Side-chain substitutions in a minibinder against a UBN2 domain-containing protein

The target was a UBN2 domain-containing protein from the fabid group of plants, possibly a single domain of it. The site was a mostly helical surface mixing hydrophobic and charged side chains.

The target sequence: MTIANNIKFTLLSTENQNAKDVLKLVEEKFHSANRALAGTLMAKLTTMKFDGSKSMQQYVLDMTNTTARLKSLGIIVDVSFLVQFIMNSLPTEYGAFHINYNVLKNKWNIDELSNKLIQEEEELKK

The starting binder, two helices joined by a loop and 64 residues long: MSREELHAALQRLLRKIRRELAIYEELLARYDADDEEIDARIERASNTLQRYLERARRMVDELS

None of these binders was made or assayed, so every structure and binding effect is a prediction. Each design was built on the best so far, the incumbent, and compared with it.

1. With His7 to Ser, Tyr31 to Ala and Ser46 to Arg, the design ranked lower and was set aside. His7, in the first helix, had rested on target Glu15, and Tyr31, in the loop, on target Thr40 and Leu41. The binder now sat differently: Ser7 grazed target Phe30 and Asn34, Ala31 had no lasting partner, and Arg46 paired with target Glu15. No single substitution could be blamed.

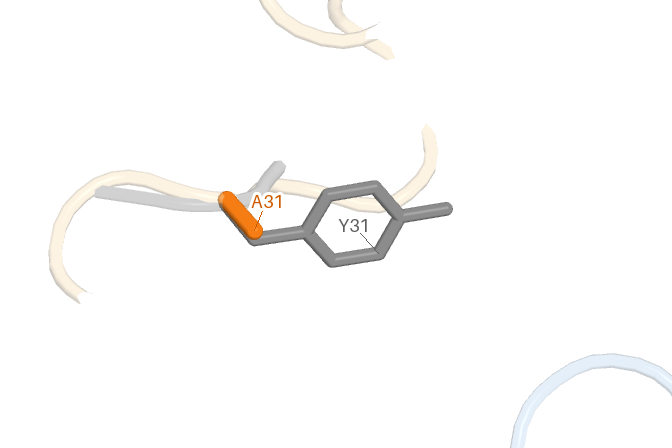
Tyr31 to Ala, the old binder overlaid on the new pose, with the old side chain gray and the new orange; target residues, blue in these close-ups, are too distant to appear. Throughout, dashed lines are the polar contacts of just the one model drawn; some don't hold up in repeat predictions, and the text doesn't count them.

2. Leu28 to Phe, in the first helix, had a strongly negative predicted effect. The leucine had lain against target Ala33 and Leu37, whereas the variant could not be placed reliably. A rigid aromatic ring was probably too bulky there.

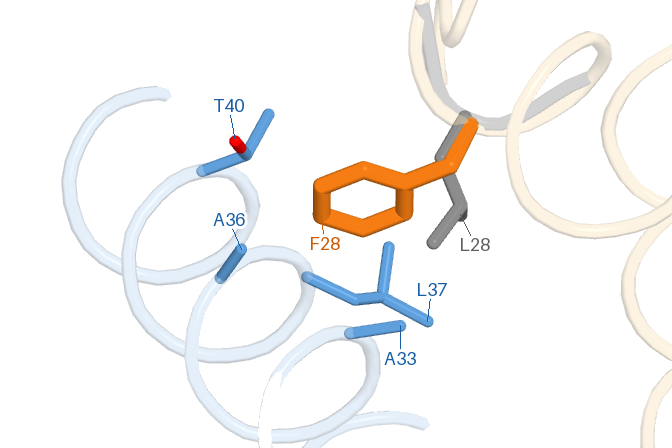
Leu28 to Phe, overlaid on the earlier pose, with target Ala33, Ala36, Leu37 and Thr40.

3. Asp39 to Trp, Ile42 to Glu and Ala56 to Leu, all in the second helix, ranked far lower. No trustworthy binding mode emerged. Asp39 had formed a salt bridge with target Arg69, which tryptophan cannot do; Ile42 had skimmed target Leu37 and Arg69; and Ala56 had touched target Leu23. Lost charge pairing or added bulk could each have contributed.

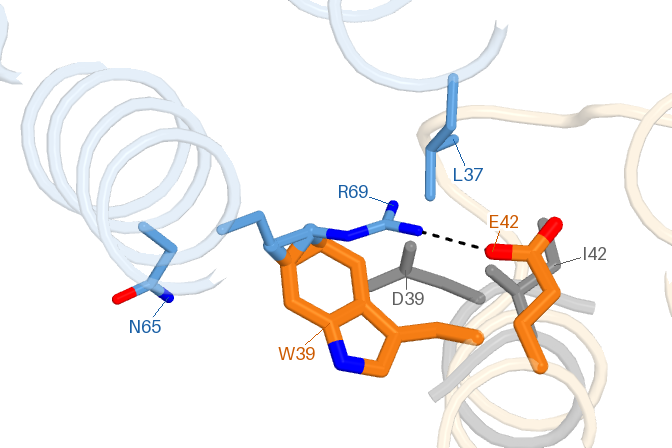
Asp39 to Trp and Ile42 to Glu, with target Leu37, Asn65 and Arg69.

4. Leu49 to Phe, Arg57 to Leu and Val60 to Ala underperformed badly in silico. Along the second helix, Leu49 had met target Phe30, Arg57 had lain on target Leu23 while pairing with Glu27, and Val60 had covered target Lys20 and Leu23. With the variant's position uncertain, these changes in size and charge could not be separated.

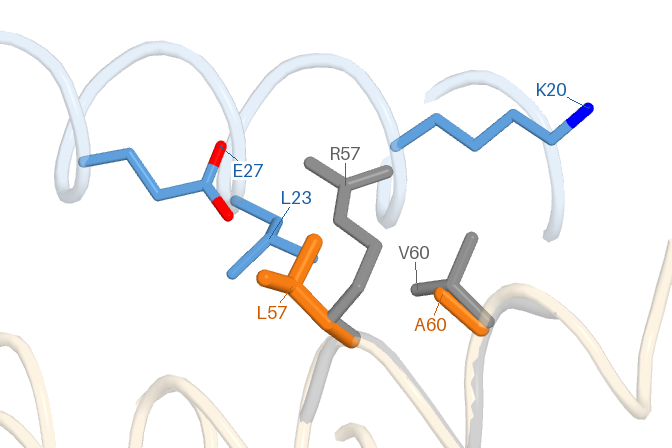
Arg57 to Leu and Val60 to Ala, overlaid on the earlier pose, with target Lys20, Leu23 and Glu27.

5. Leu21 to Glu left the ranking essentially unchanged, and the incumbent stayed. This first-helix leucine had contacted target Val26, Lys29 and Phe30. Glutamate lost the ring contact but kept the others and formed a salt bridge with target Lys29, plausibly an even trade.

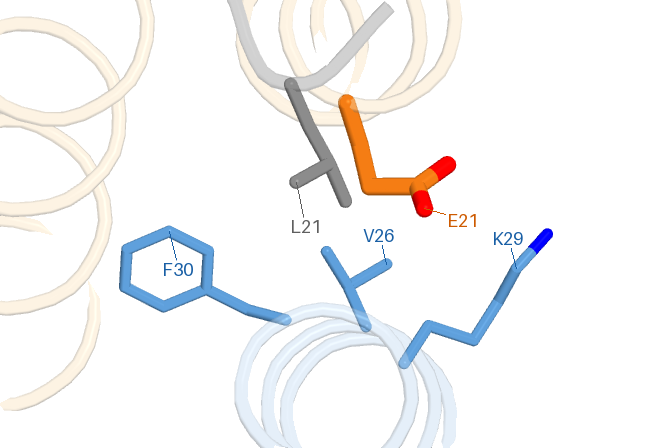
Leu21 to Glu, with target Val26, Lys29 and Phe30.

6. The predicted effect of Arg57 to Asn was about neutral, so it was not kept. Arginine's packing against target Leu23 and salt bridge to Glu27 gave way to a hydrogen bond with that glutamate. A shorter polar partner apparently sufficed.

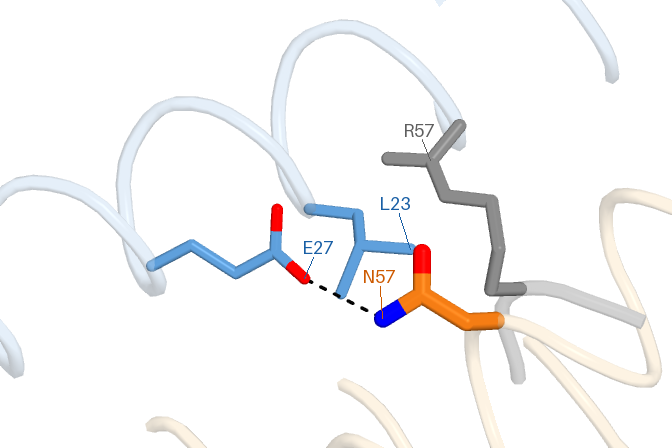
Arg57 to Asn, with target Leu23 and Glu27.

7. With Leu14 to Phe, Leu28 to Ser and Ser64 to Phe, the modelled interface improved, and this design became the incumbent. Phe14, in the first helix, offered a broader nonpolar face to the same target residues as leucine had: Ala19, Val22 and Leu23. Ser28 kept target Leu37 but released Ala33. At the binder's C terminus, Ser64 had only brushed target Lys20, whereas Phe64 lay against it and Asn16. Added hydrophobic burial may have outweighed losses elsewhere, including the salt bridge from binder Glu25 to target Lys29, but no substitution earned individual credit.

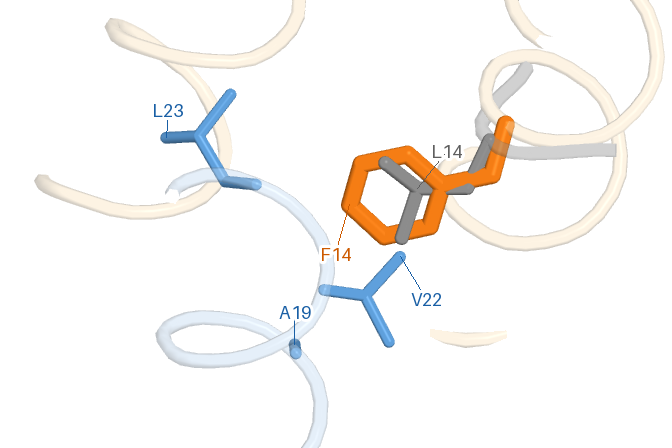
Leu14 to Phe, with target Ala19, Val22 and Leu23.

8. Phe14 to Val was predicted to destabilize the complex severely. The ring had covered target Ala19, Val22 and Leu23; with valine, no dependable arrangement was found. Since leucine had also reached this patch, valine was probably too short, and its branching near the backbone suits helices less well.

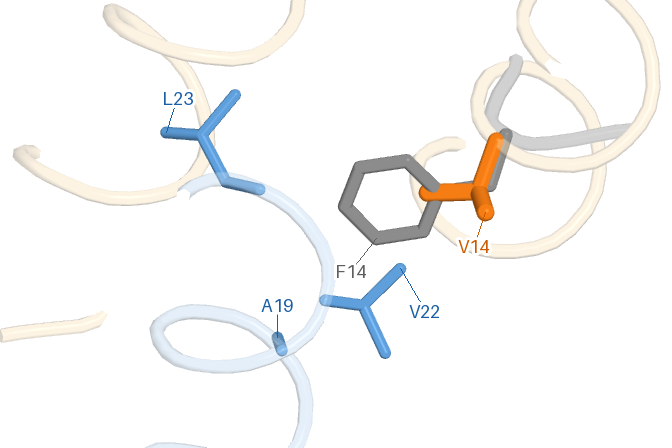
Phe14 to Val, overlaid on the earlier pose, with target Ala19, Val22 and Leu23.

9. Ala56 to Leu, now on its own, ranked far lower. The alanine had only just reached target Leu23, and leucine packed against it. However, binder Phe14 lost that same residue, binder His7 lost its hydrogen bond to target Asn16, and binder Ser28 left target Leu37. Although new contacts formed elsewhere, the larger side chain seemed to displace its neighbors.

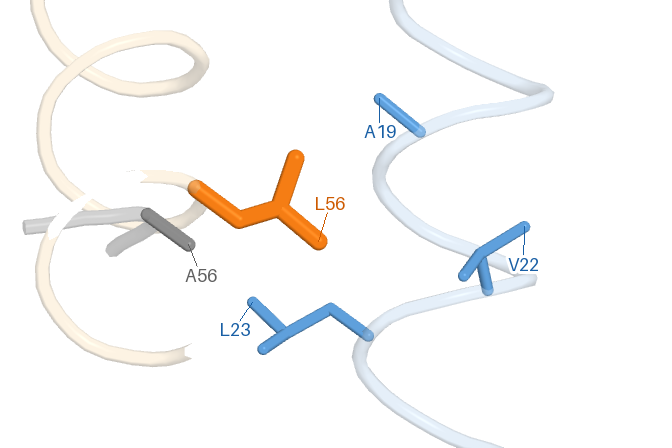
Ala56 to Leu, with target Ala19, Val22 and Leu23.

10. Ser46 to Arg performed about as well as the incumbent in silico and was not adopted. From the second helix, serine had grazed target Phe30; arginine lay against Phe30 and Leu73 and hydrogen-bonded to target Ser72. Binder Ser28 meanwhile lost target Leu37. The contacts did not clearly explain why the extra reach brought no gain.

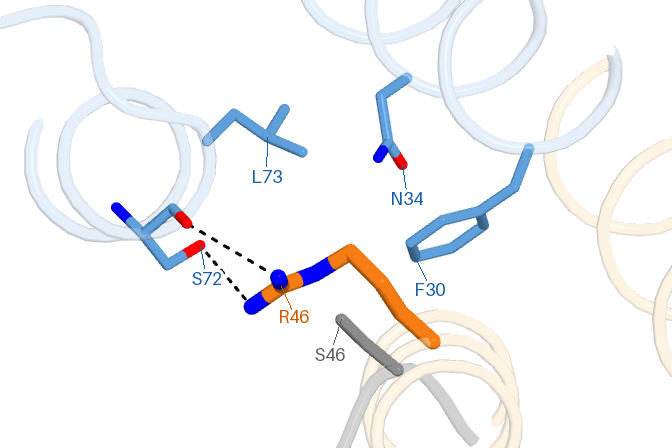
Ser46 to Arg, with target Phe30, Asn34, Ser72 and Leu73.

11. Tyr31 to Ala ranked higher and was carried forward into a new incumbent. Tyrosine had pressed on target Leu37 and Leu41, which alanine merely skimmed. Elsewhere, binder Phe14 gained target Val26, Tyr24 gained target Leu37 and Asp32 gained target Lys44, although binder Glu43 lost a salt bridge to target Arg69. Removing the ring perhaps let the binder settle better. Design 1 had included this substitution, but with two others and on a different background.

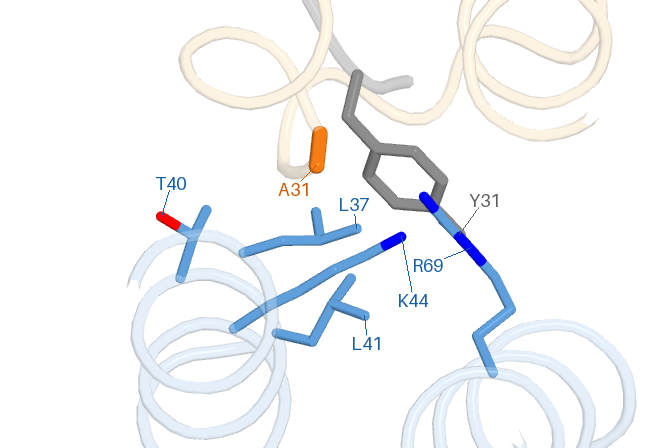
Tyr31 to Ala, with target Leu37, Thr40, Leu41, Lys44 and Arg69.

12. Under Ile17 to Leu, Leu21 to Glu and Ala56 to Val, the modelled interface deteriorated sharply. No credible placement remained. Binder Ile17 had touched target Val26, and Leu21 target Lys29 and Phe30. Glu21 had been tolerated in the starting binder, so crowding at position 56, beside target Leu23, was a reasonable but unproven suspect.

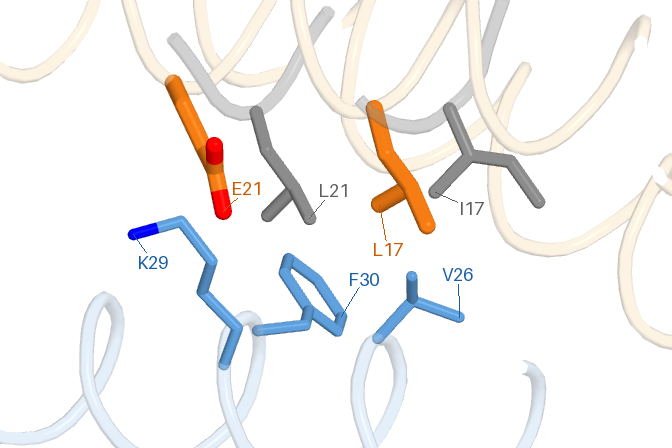
Leu21 to Glu and Ile17 to Leu, overlaid on the earlier pose, with target Val26, Lys29 and Phe30.

13. Arg3 to Ile, Leu21 to Ile and Leu63 to Gly ranked far lower. The binder moved to another position: residue 3 went from the fringe of target Leu12 and Asn16 to Leu37, and residue 21 from target Lys29 and Phe30 to Lys20. Leu63 had held target Asn16 through packing and a backbone hydrogen bond, while glycine made no persistent contact. Its flexibility may have loosened the end of the second helix, though this was not isolated.

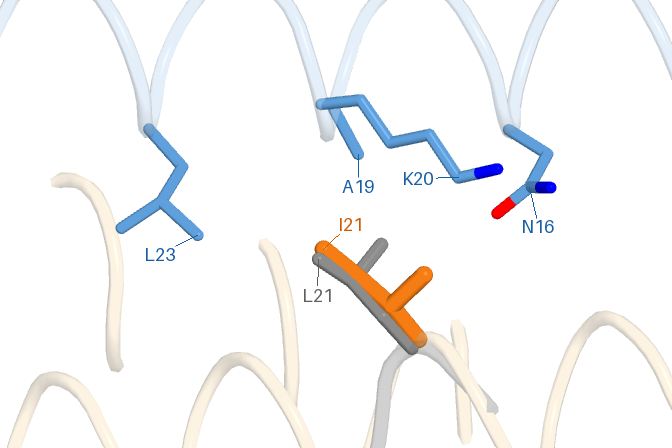
Leu21 to Ile, the old binder overlaid on the new pose, with target Asn16, Ala19, Lys20 and Leu23.

14. For Leu21 to Ile, Arg57 to Glu and Leu63 to Phe, the predicted effect was strongly negative. The variant had no convincing binding mode. Glu57 would have faced target Glu27, turning arginine's attraction into repulsion, but reshaping the side chains against target Phe30 and Asn16 could also have mattered.

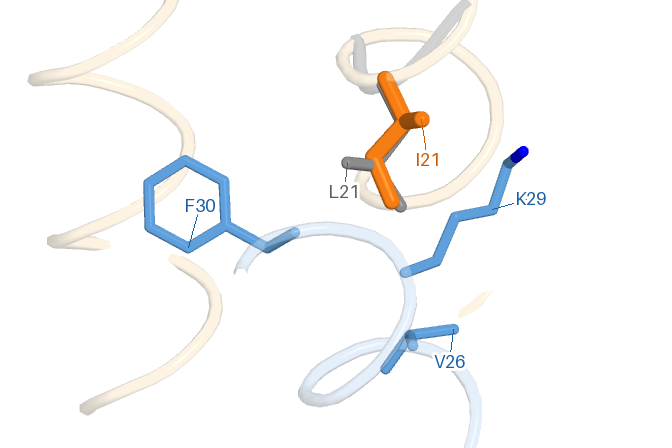
Leu21 to Ile, overlaid on the earlier pose, with target Val26, Lys29 and Phe30.

15. Leu21 to Phe, Asp34 to Leu and Arg57 to Tyr greatly underperformed in silico. The binder's placement was again unresolved. Its loop residue Asp34 had paired with target Lys44 and Lys54, despite lying near the like-charged Asp62. Losing those salt bridges and Arg57's to target Glu27, while adding bulk beside target Phe30, offered several possible causes.

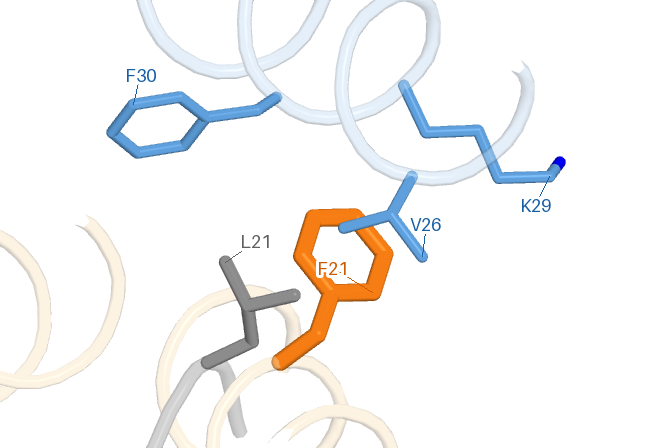
Leu21 to Phe, with target Val26, Lys29 and Phe30.

16. Arg18 to Gln, Glu25 to Arg and Asp32 to Ala ranked level with the incumbent, which was retained. Binder position 18 stayed marginal near target Val26, Arg25 rested on target Ala33 where glutamate had only brushed it, and Ala32 kept target Lys44 but lost Thr40. These positions appeared permissive, at least in combination.

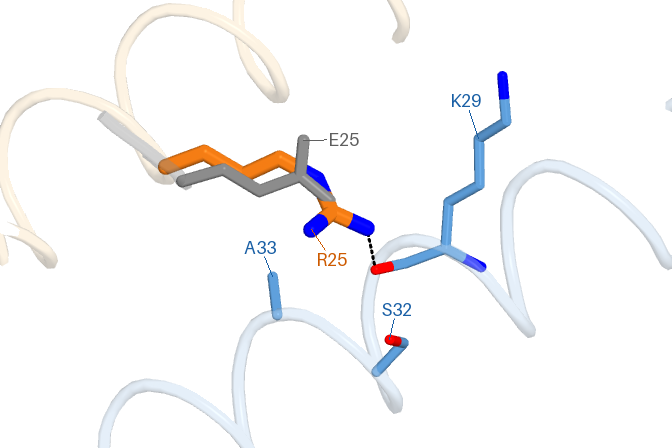
Glu25 to Arg, with target Lys29, Ser32 and Ala33.

The best overall was design 11, carrying Leu14 to Phe, Leu28 to Ser, Tyr31 to Ala and Ser64 to Phe. It ranked far above the starting binder, with a confidently predicted interface.

Its sequence: MSREELHAALQRLFRKIRRELAIYEELSARADADDEEIDARIERASNTLQRYLERARRMVDELF

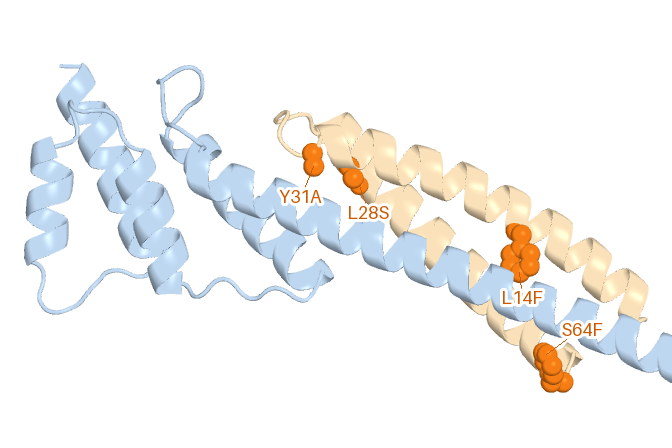
The final complex, target pale blue and binder pale orange, with side chains that differ from the start as orange spheres.

In sum, the predictions favored hydrophobic coverage of the target's stripe from Ala19 through Val22, Leu23 and Val26 to Phe30. Binder position 14 needed a sizeable nonpolar side chain, supported by Ile17, Leu21, Tyr24, Leu49, Leu53 and Val60. In the favored design, His7, Leu63 and Phe64 gathered around target Asn16, and Tyr24 hydrogen-bonded to target Asn34. Complementary charges lined the edges: binder Asp34 with target Lys44 and Lys54, Asp39 with target Arg69, and Arg57 with target Glu27, where asparagine also served.

The predictions preferred alanine at binder positions 31 and 56 and accepted serine at 28. They argued against valine at 14, phenylalanine at 28 and leucine at 56 and, less certainly because those substitutions came in groups, against removing the loop's salt bridges or placing an acid opposite target Glu27.